Shaping a minibinder against a Streptomyces transcriptional regulator

A tyrosine, set beside a proline in a short loop, was the landmark of this site on the target, a Streptomyces transcriptional regulator. Next to the loop ran a helix whose face mixed small alanines with charged side chains. All structures and binding effects described here were predicted by computer, and none was measured at the bench.

Target sequence: MTAHPNTPDEEREPGAYEPSQRMKDAEAAMQEAAEEAERLRHEYRRVLAEELAASGLSQRKFSEFTPYTEQTVKGIATEYGVKPKRKPTVKSINS

Starting binder, 87 residues: SGLTLEEATEALQAKADQGPTAAEFESEYDSLMDPLEAEKRRIEASGDANSPANQKRLREITLIKAVLWMAFLKVMPELKARDAANQ

Predicted structure:
């Protein structure tokens, strides 16, 4: 029901307050945005690994085009690999 | 026990206020993100990941990581430009 499991300190009157639907909706929207940011972070890092491989640049030089340092670019290349898969597959499954 | 949004944002802001190099700021960011990822993985592996408390914590971890990443994206280009100017 509420976003917080318990009250560590004293709480207010139990049962006298319940978050409105508007409040619940706002929290859900925040959470969805946070989840989308996490997906985008992973996708961005994967794209960087692919672009690094395609660029022919050193990790140091490539990092100059990113928010990351060379050390992190090295970690990204290791974590996500460098080879994209381009084989189109059947994708007409559903409309 | 687990890192909170307030603790994480205060730590990153405090690092930013020190006038760090980009590498120093990124190291602080990683020092906040890595334990959050480790905690997430531990919860997911625990066998009771679906408990209400664990689900709440997983949502909190996701929120903290998103906030930290957005701050990182905003700050790092400025620090990298400053580092380059100082060479």
């Amino acid at each position: 029901m509420t976003a917080h499991p318990n009250t560590p300190d004293e709480e207010r009157e139990p049962g006298a307050y319940e978050p409105s639907q508007r409040m619940k909706d706002a929290e859900a929207a925040m959470q969805e945005a946070a989840e989308e940011a996490e997906r985008l972070r992973h996708e961005y890092r994967r794209v960087l690994a692919e672009e690094l491989a395609a660029s022919g640049l050193s990790q140091r030089k490539f990092s100059e085009f990113t928010p990351y340092t060379e050390q992190t670019v090295k970690g990204i290349a290791t974590e996500y690999g460098v080879k994209p898969k381009r084989k189109p597959t059947v994708k007409s499954i559903n409309s | 026990s687990g890192l909170t949004l307030e603790e994480a944002t205060e730590a990153l802001q405090a690092k930013a206020d020190q006038g760090p190099t980009a590498a120093e700021f990124e190291s602080e960011y990683d020092s906040l993100m890595d334990p959050l990822e480790a905690e997430k993985r531990r919860i997911e592996a625990s066998g009771d990941a679906n408990s209400p408390a664990n689900q709440k914590r997983l949502r909190e971890i996701t929120l903290i990581k998103a906030v930290l990443w957005m701050a990182f994206l905003k700050v790092m280009p400025e620090l990298k430009a400053r580092d380059a100017a100082n060479q």

The binder's third helix supplied most of the interface. Its R59, T62, L63, K65 and A66 lay along the target helix, W69 spanned helix and loop, and F72, L73, M76 and K80 gathered around target P67 and Y68. Binder E26 reached in from the second helix. Each design made changes to the incumbent, the best binder up to that point.

1. R59L with W69F ranked far lower than the starting design. Binder W69 had rested against target A37, L40 and R41 and hydrogen-bonded to target Y68, while binder R59 had touched target Q31. Phenylalanine is smaller and lacks the indole NH, which may have mattered, but the design had no reliable placement on the target from which to read new contacts.

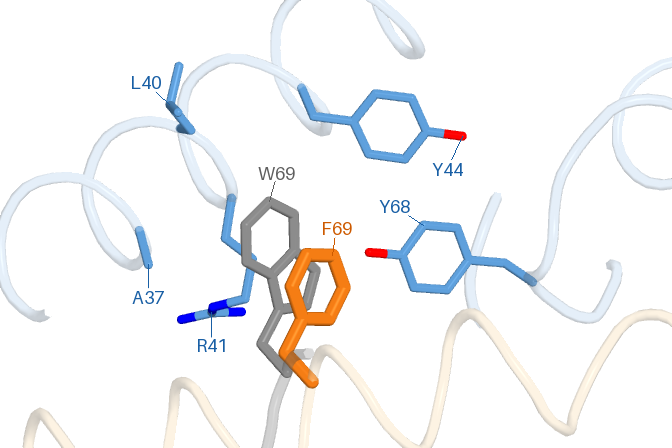
W69F beside target A37, L40, R41 and Y68, with the old side chain gray, the new one orange and target residues blue. Each close-up shows one of several predicted models, with close polar atoms joined by dashes; some don't hold up in repeat predictions, and the text doesn't count them.

2. A23M with W69I was predicted to impair binding. Binder A23, in the second helix, had only grazed target T69. Isoleucine kept position 69 hydrophobic but offered neither tryptophan's broad ring nor its hydrogen-bond donor. The binding geometry became uncertain, and either change could have contributed.

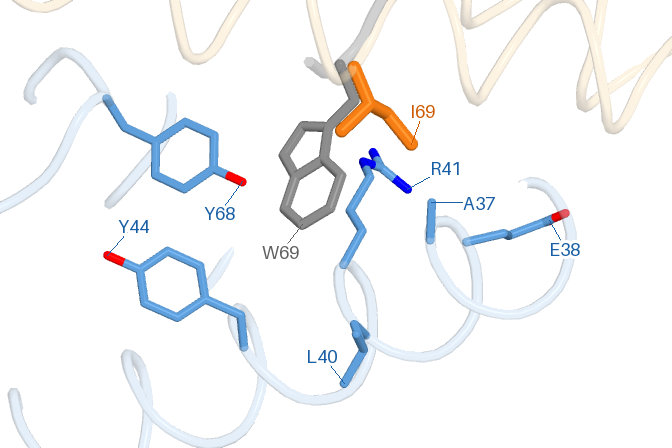
W69I among target A37, L40, R41 and Y68.

3. The design carrying T4N and W69Q ranked much lower. Binder T4 sat in a loop without lasting target contact, making W69Q the likelier cause. Glutamine can donate a hydrogen bond but has little nonpolar surface to lay against the target helix. No dependable complex emerged.

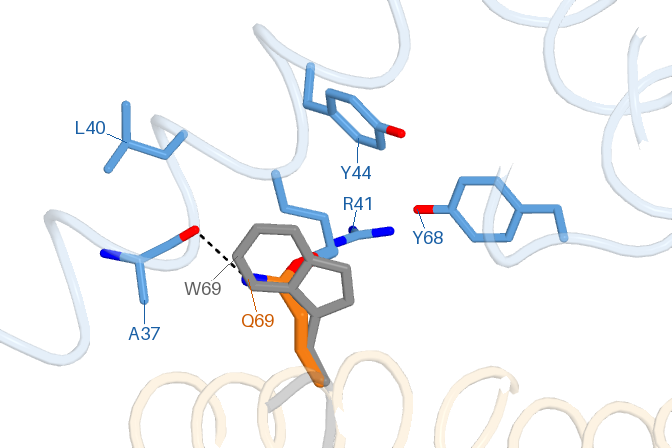
W69Q with target A37, L40, R41 and Y68.

4. R59K and F72W were predicted to impair binding severely. Lysine preserved the charge near target Q31, whereas tryptophan enlarged a ring that had lain against target P67 and Y68. Crowding at the loop was plausible, though the modelled arrangement was too uncertain to confirm it.

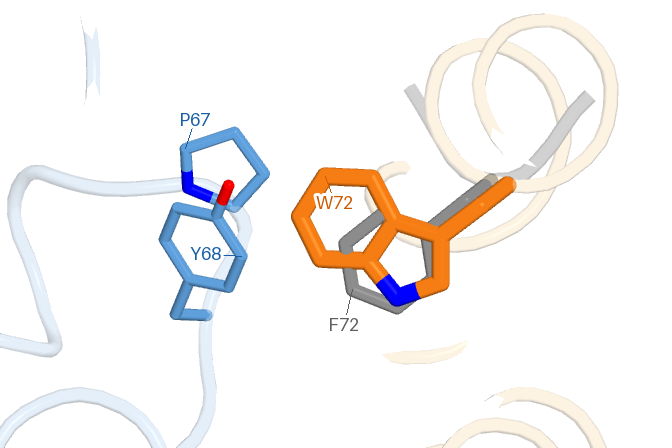
F72W next to target P67 and Y68.

5. With K56E and M76Y, the design ranked far below the incumbent. Binder K56, in the third helix, had no steady partner, but M76 had leaned on target P67. A rigid aromatic ring may have fitted there less readily than flexible methionine. The binder could not be placed with confidence.

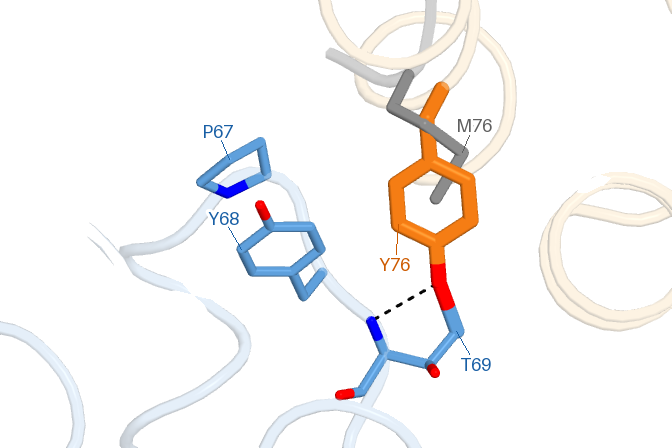
M76Y near target P67, Y68 and T69.

6. F72M with M76V left the ranking essentially unchanged, and the incumbent stayed. Binder M72 kept contact with target Y68 but lost P67, and binder V76 only brushed the loop. Binder P77 took over from K80 against target P67, and binder S27 gained a hydrogen bond to target Q71. These gains may have offset the thinner packing.

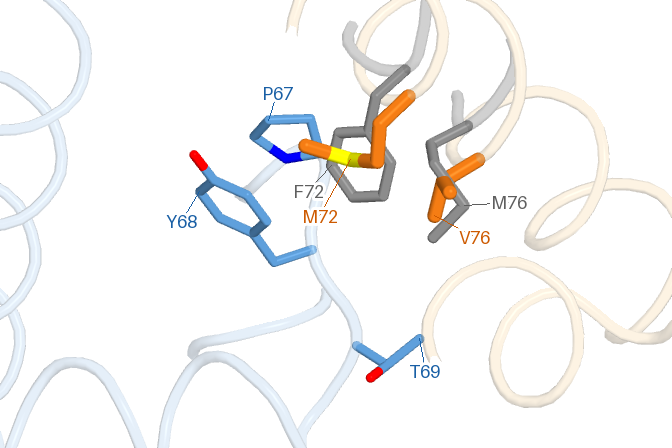
F72M and M76V beside target P67, Y68 and T69.

7. Combining E26F and R59E lowered the ranking. Binder E26 had hydrogen-bonded to the backbone and side chain of target T69 and to target T72, which a phenyl ring cannot do. R59E also reversed the charge near target Q31. Without a trustworthy complex, the two effects could not be separated.

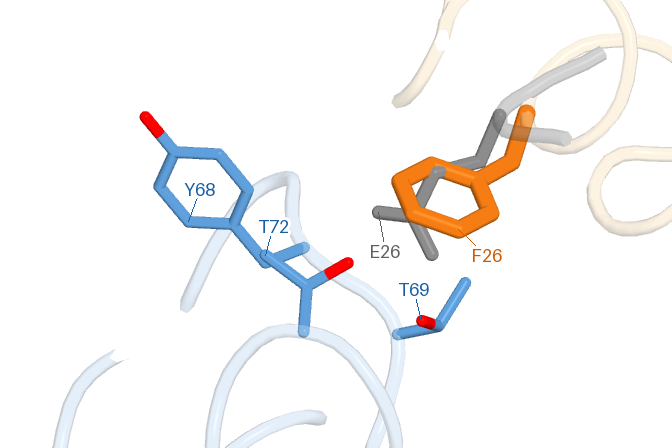
E26F with target Y68, T69 and T72.

8. R59L with A66M was predicted to impair binding greatly. Binder A66 had sat against target A34, and two facing alanines let helices approach closely. Methionine may have been too long for that gap, but the placement was unresolved, and R59L had also featured in the first design's steep fall.

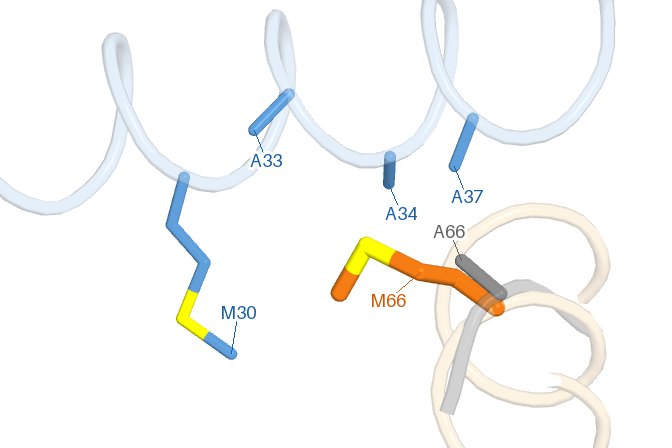
A66M facing target M30, A33, A34 and A37.

9. A23S with A84K ranked higher, and both changes passed into the new incumbent. Binder S23 grazed target T69 just as alanine had, and position 84, late in the third helix, made no lasting contact before or after. The contacts did not explain the gain.

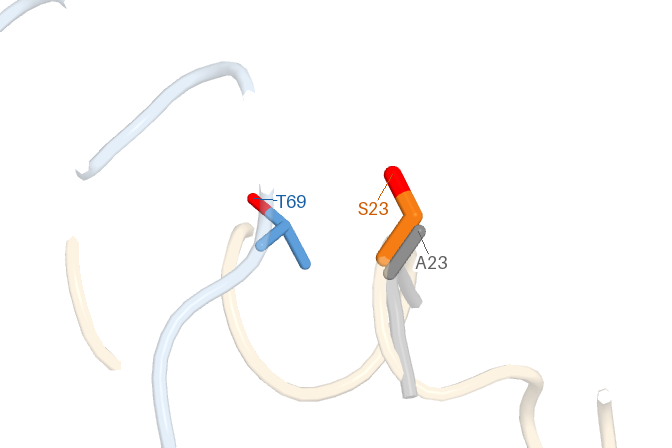
A23S near target T69.

10. E37L and K80P sent the ranking far lower. Leucine removed a second-helix negative charge close to target E38, in principle a relief. However, binder K80 had hydrogen-bonded to the backbone of target S63, T66 and Y68. Proline cannot donate such bonds and tends to disturb helices, which may explain why no convincing complex was found.

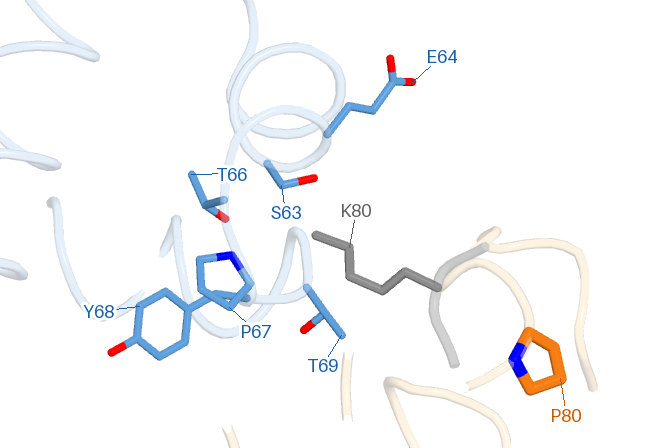
K80P, laid onto the earlier design's pose, with target S63, T66, P67 and Y68.

11. E26I with Y29K ranked much lower than the incumbent. Isoleucine removed the carboxylate that had engaged target T69 and T72. Binder Y29, in the second helix, had skimmed target R41, so lysine there might have added repulsion. An uncertain binding geometry left both explanations tentative.

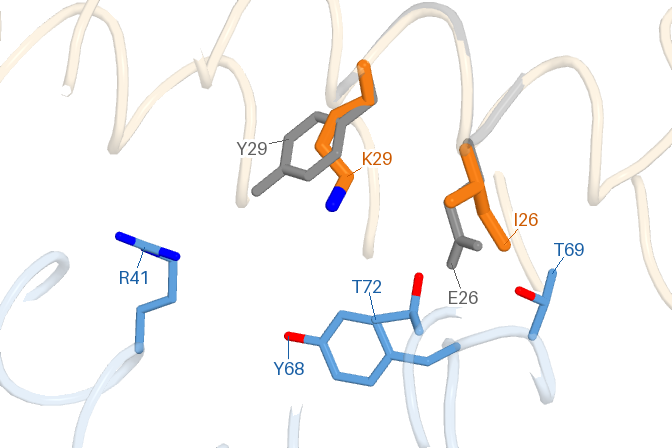
E26I and Y29K, laid onto the earlier design's pose, with target R41, T69 and T72.

12. The pair E26D and W69Y was predicted to impair binding sharply. Aspartate kept the charge but had less reach toward the target's threonines, and tyrosine kept an aromatic ring but altered its shape and donor position. The complex was poorly defined, suggesting that exact geometry mattered at one or both positions.

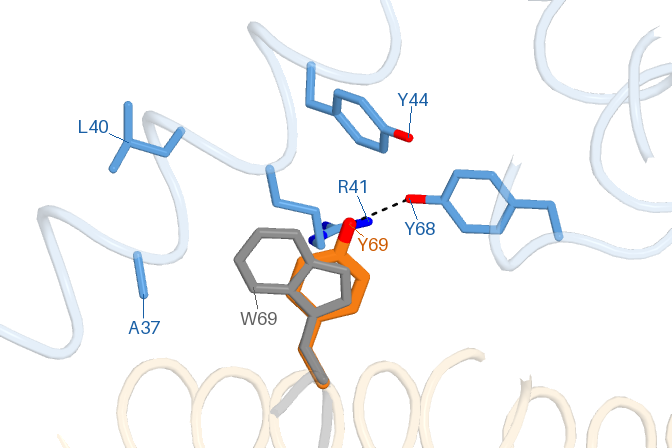
W69Y among target L40, R41, Y44 and Y68.

13. E37L with K80F ranked far lower, with no reliable placement. Phenylalanine suits a helix better than proline but likewise cannot replace lysine's hydrogen bonds to the target backbone. Their loss fitted both K80 results, although the shared E37L change could not be cleared of blame.

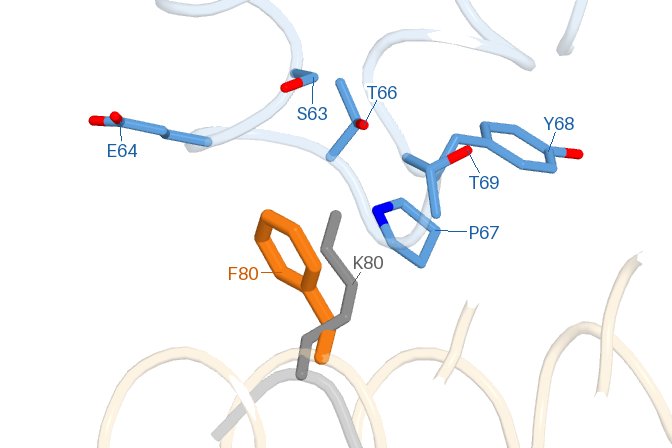
K80F beside target S63, T66, P67 and Y68.

14. A66R and M76Q were predicted to impair binding heavily. Binder R66 touched target A37 as well as A34, binder Q76 added a hydrogen bond to the backbone of target P67, and binder E26 gained packing against target Y68. Yet binder W69 lost its hydrogen bond to that tyrosine. The bulky arginine may have disturbed the fit by more than the added contacts could repay.

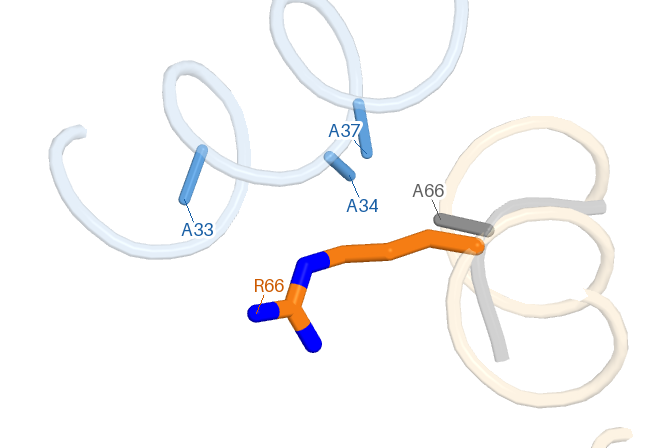
A66R facing target A33, A34 and A37.

15. E37D with K74G was predicted to improve binding, and this design became the incumbent. Binder D37 remained near target E38, though its shorter side chain may have eased the repulsion. Position 74, in the third helix, had no steady contact in either form, and binder L63 lost its contact with target M30. The source of the gain remained unclear.

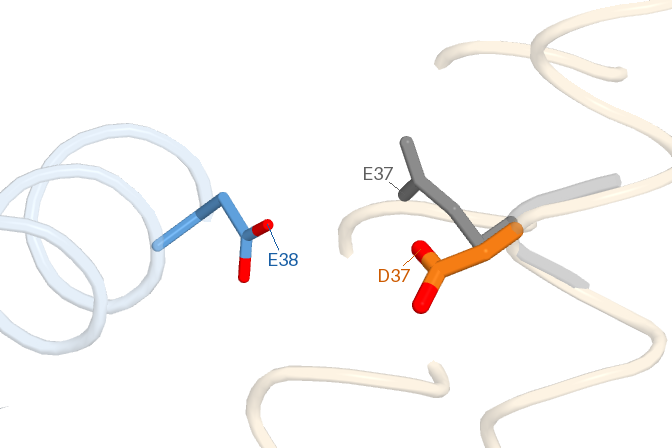
E37D near target E38.

16. The design with R59S and L73G ranked lower. Binder S59 retained both the packing against target Q31 and the hydrogen bond, which came from the binder's backbone. G73 lost leucine's contact with target P67. That loss, or glycine's loosening of the helix, seemed the likelier cost, even though binder W69 gained contact with target Y44.

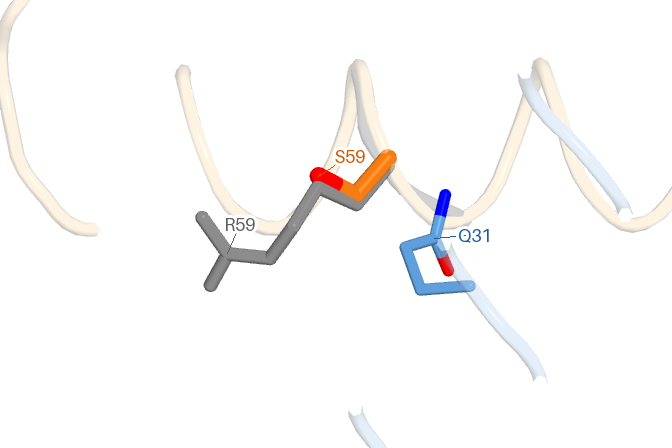
R59S beside target Q31.

17. P35I with M70P ranked higher, and both changes were kept. Neither position held a steady target contact before or after, but binder W69 now met target Y44, and binder D37 no longer lay close to target E38. Removing a proline from the second helix and adding one to the third may have adjusted how the helices sat.

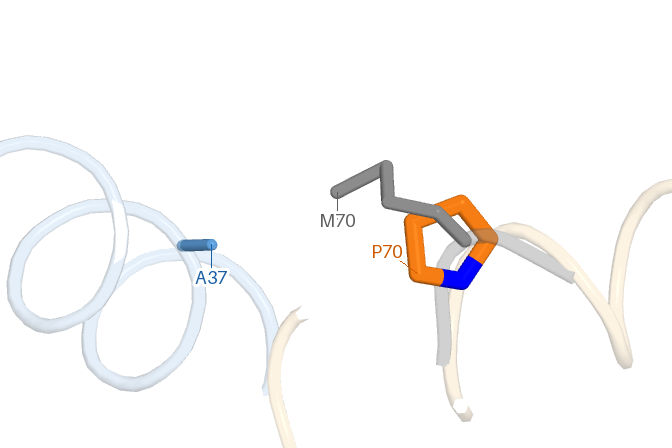
M70P near target A37.

This last design was the best overall and ranked far higher than the start, with a confidently predicted interface. It carried A23S, P35I, E37D, M70P, K74G and A84K. These arrived in pairs, so none could be credited alone.

Final binder: SGLTLEEATEALQAKADQGPTASEFESEYDSLMDILDAEKRRIEASGDANSPANQKRLREITLIKAVLWPAFLGVMPELKARDKANQ

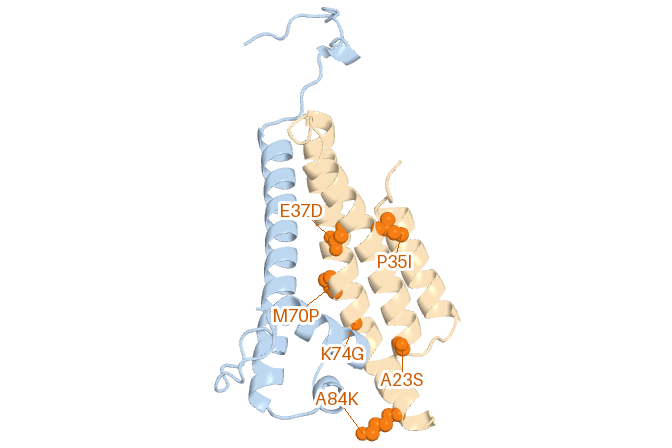
The final complex, with the target pale blue, the binder pale orange and side chains that differ from the start as orange spheres.

The predictions favored keeping the central contacts and adjusting their surroundings. On the binder, that meant tryptophan at 69 to cover target L40, R41 and Y44 and bond to Y68, glutamate at 26 to reach target T69 and T72, and lysine at 80 to bond to the backbone in and beside the loop. Along the target helix, the favored design kept a small alanine at 66, packing from binder M33, R59, T62 and L63, and a salt bridge from binder K65 to target E38. Nonpolar side chains at binder 72, 73 and 76 covered target P67 and Y68, with some tolerance for smaller ones at 72 and 76. As far as paired changes could show, the predictions disfavored replacing binder E26, W69 or K80, adding bulk at 66, putting larger aromatics at 72 or 76, and stripping the side chain from 73.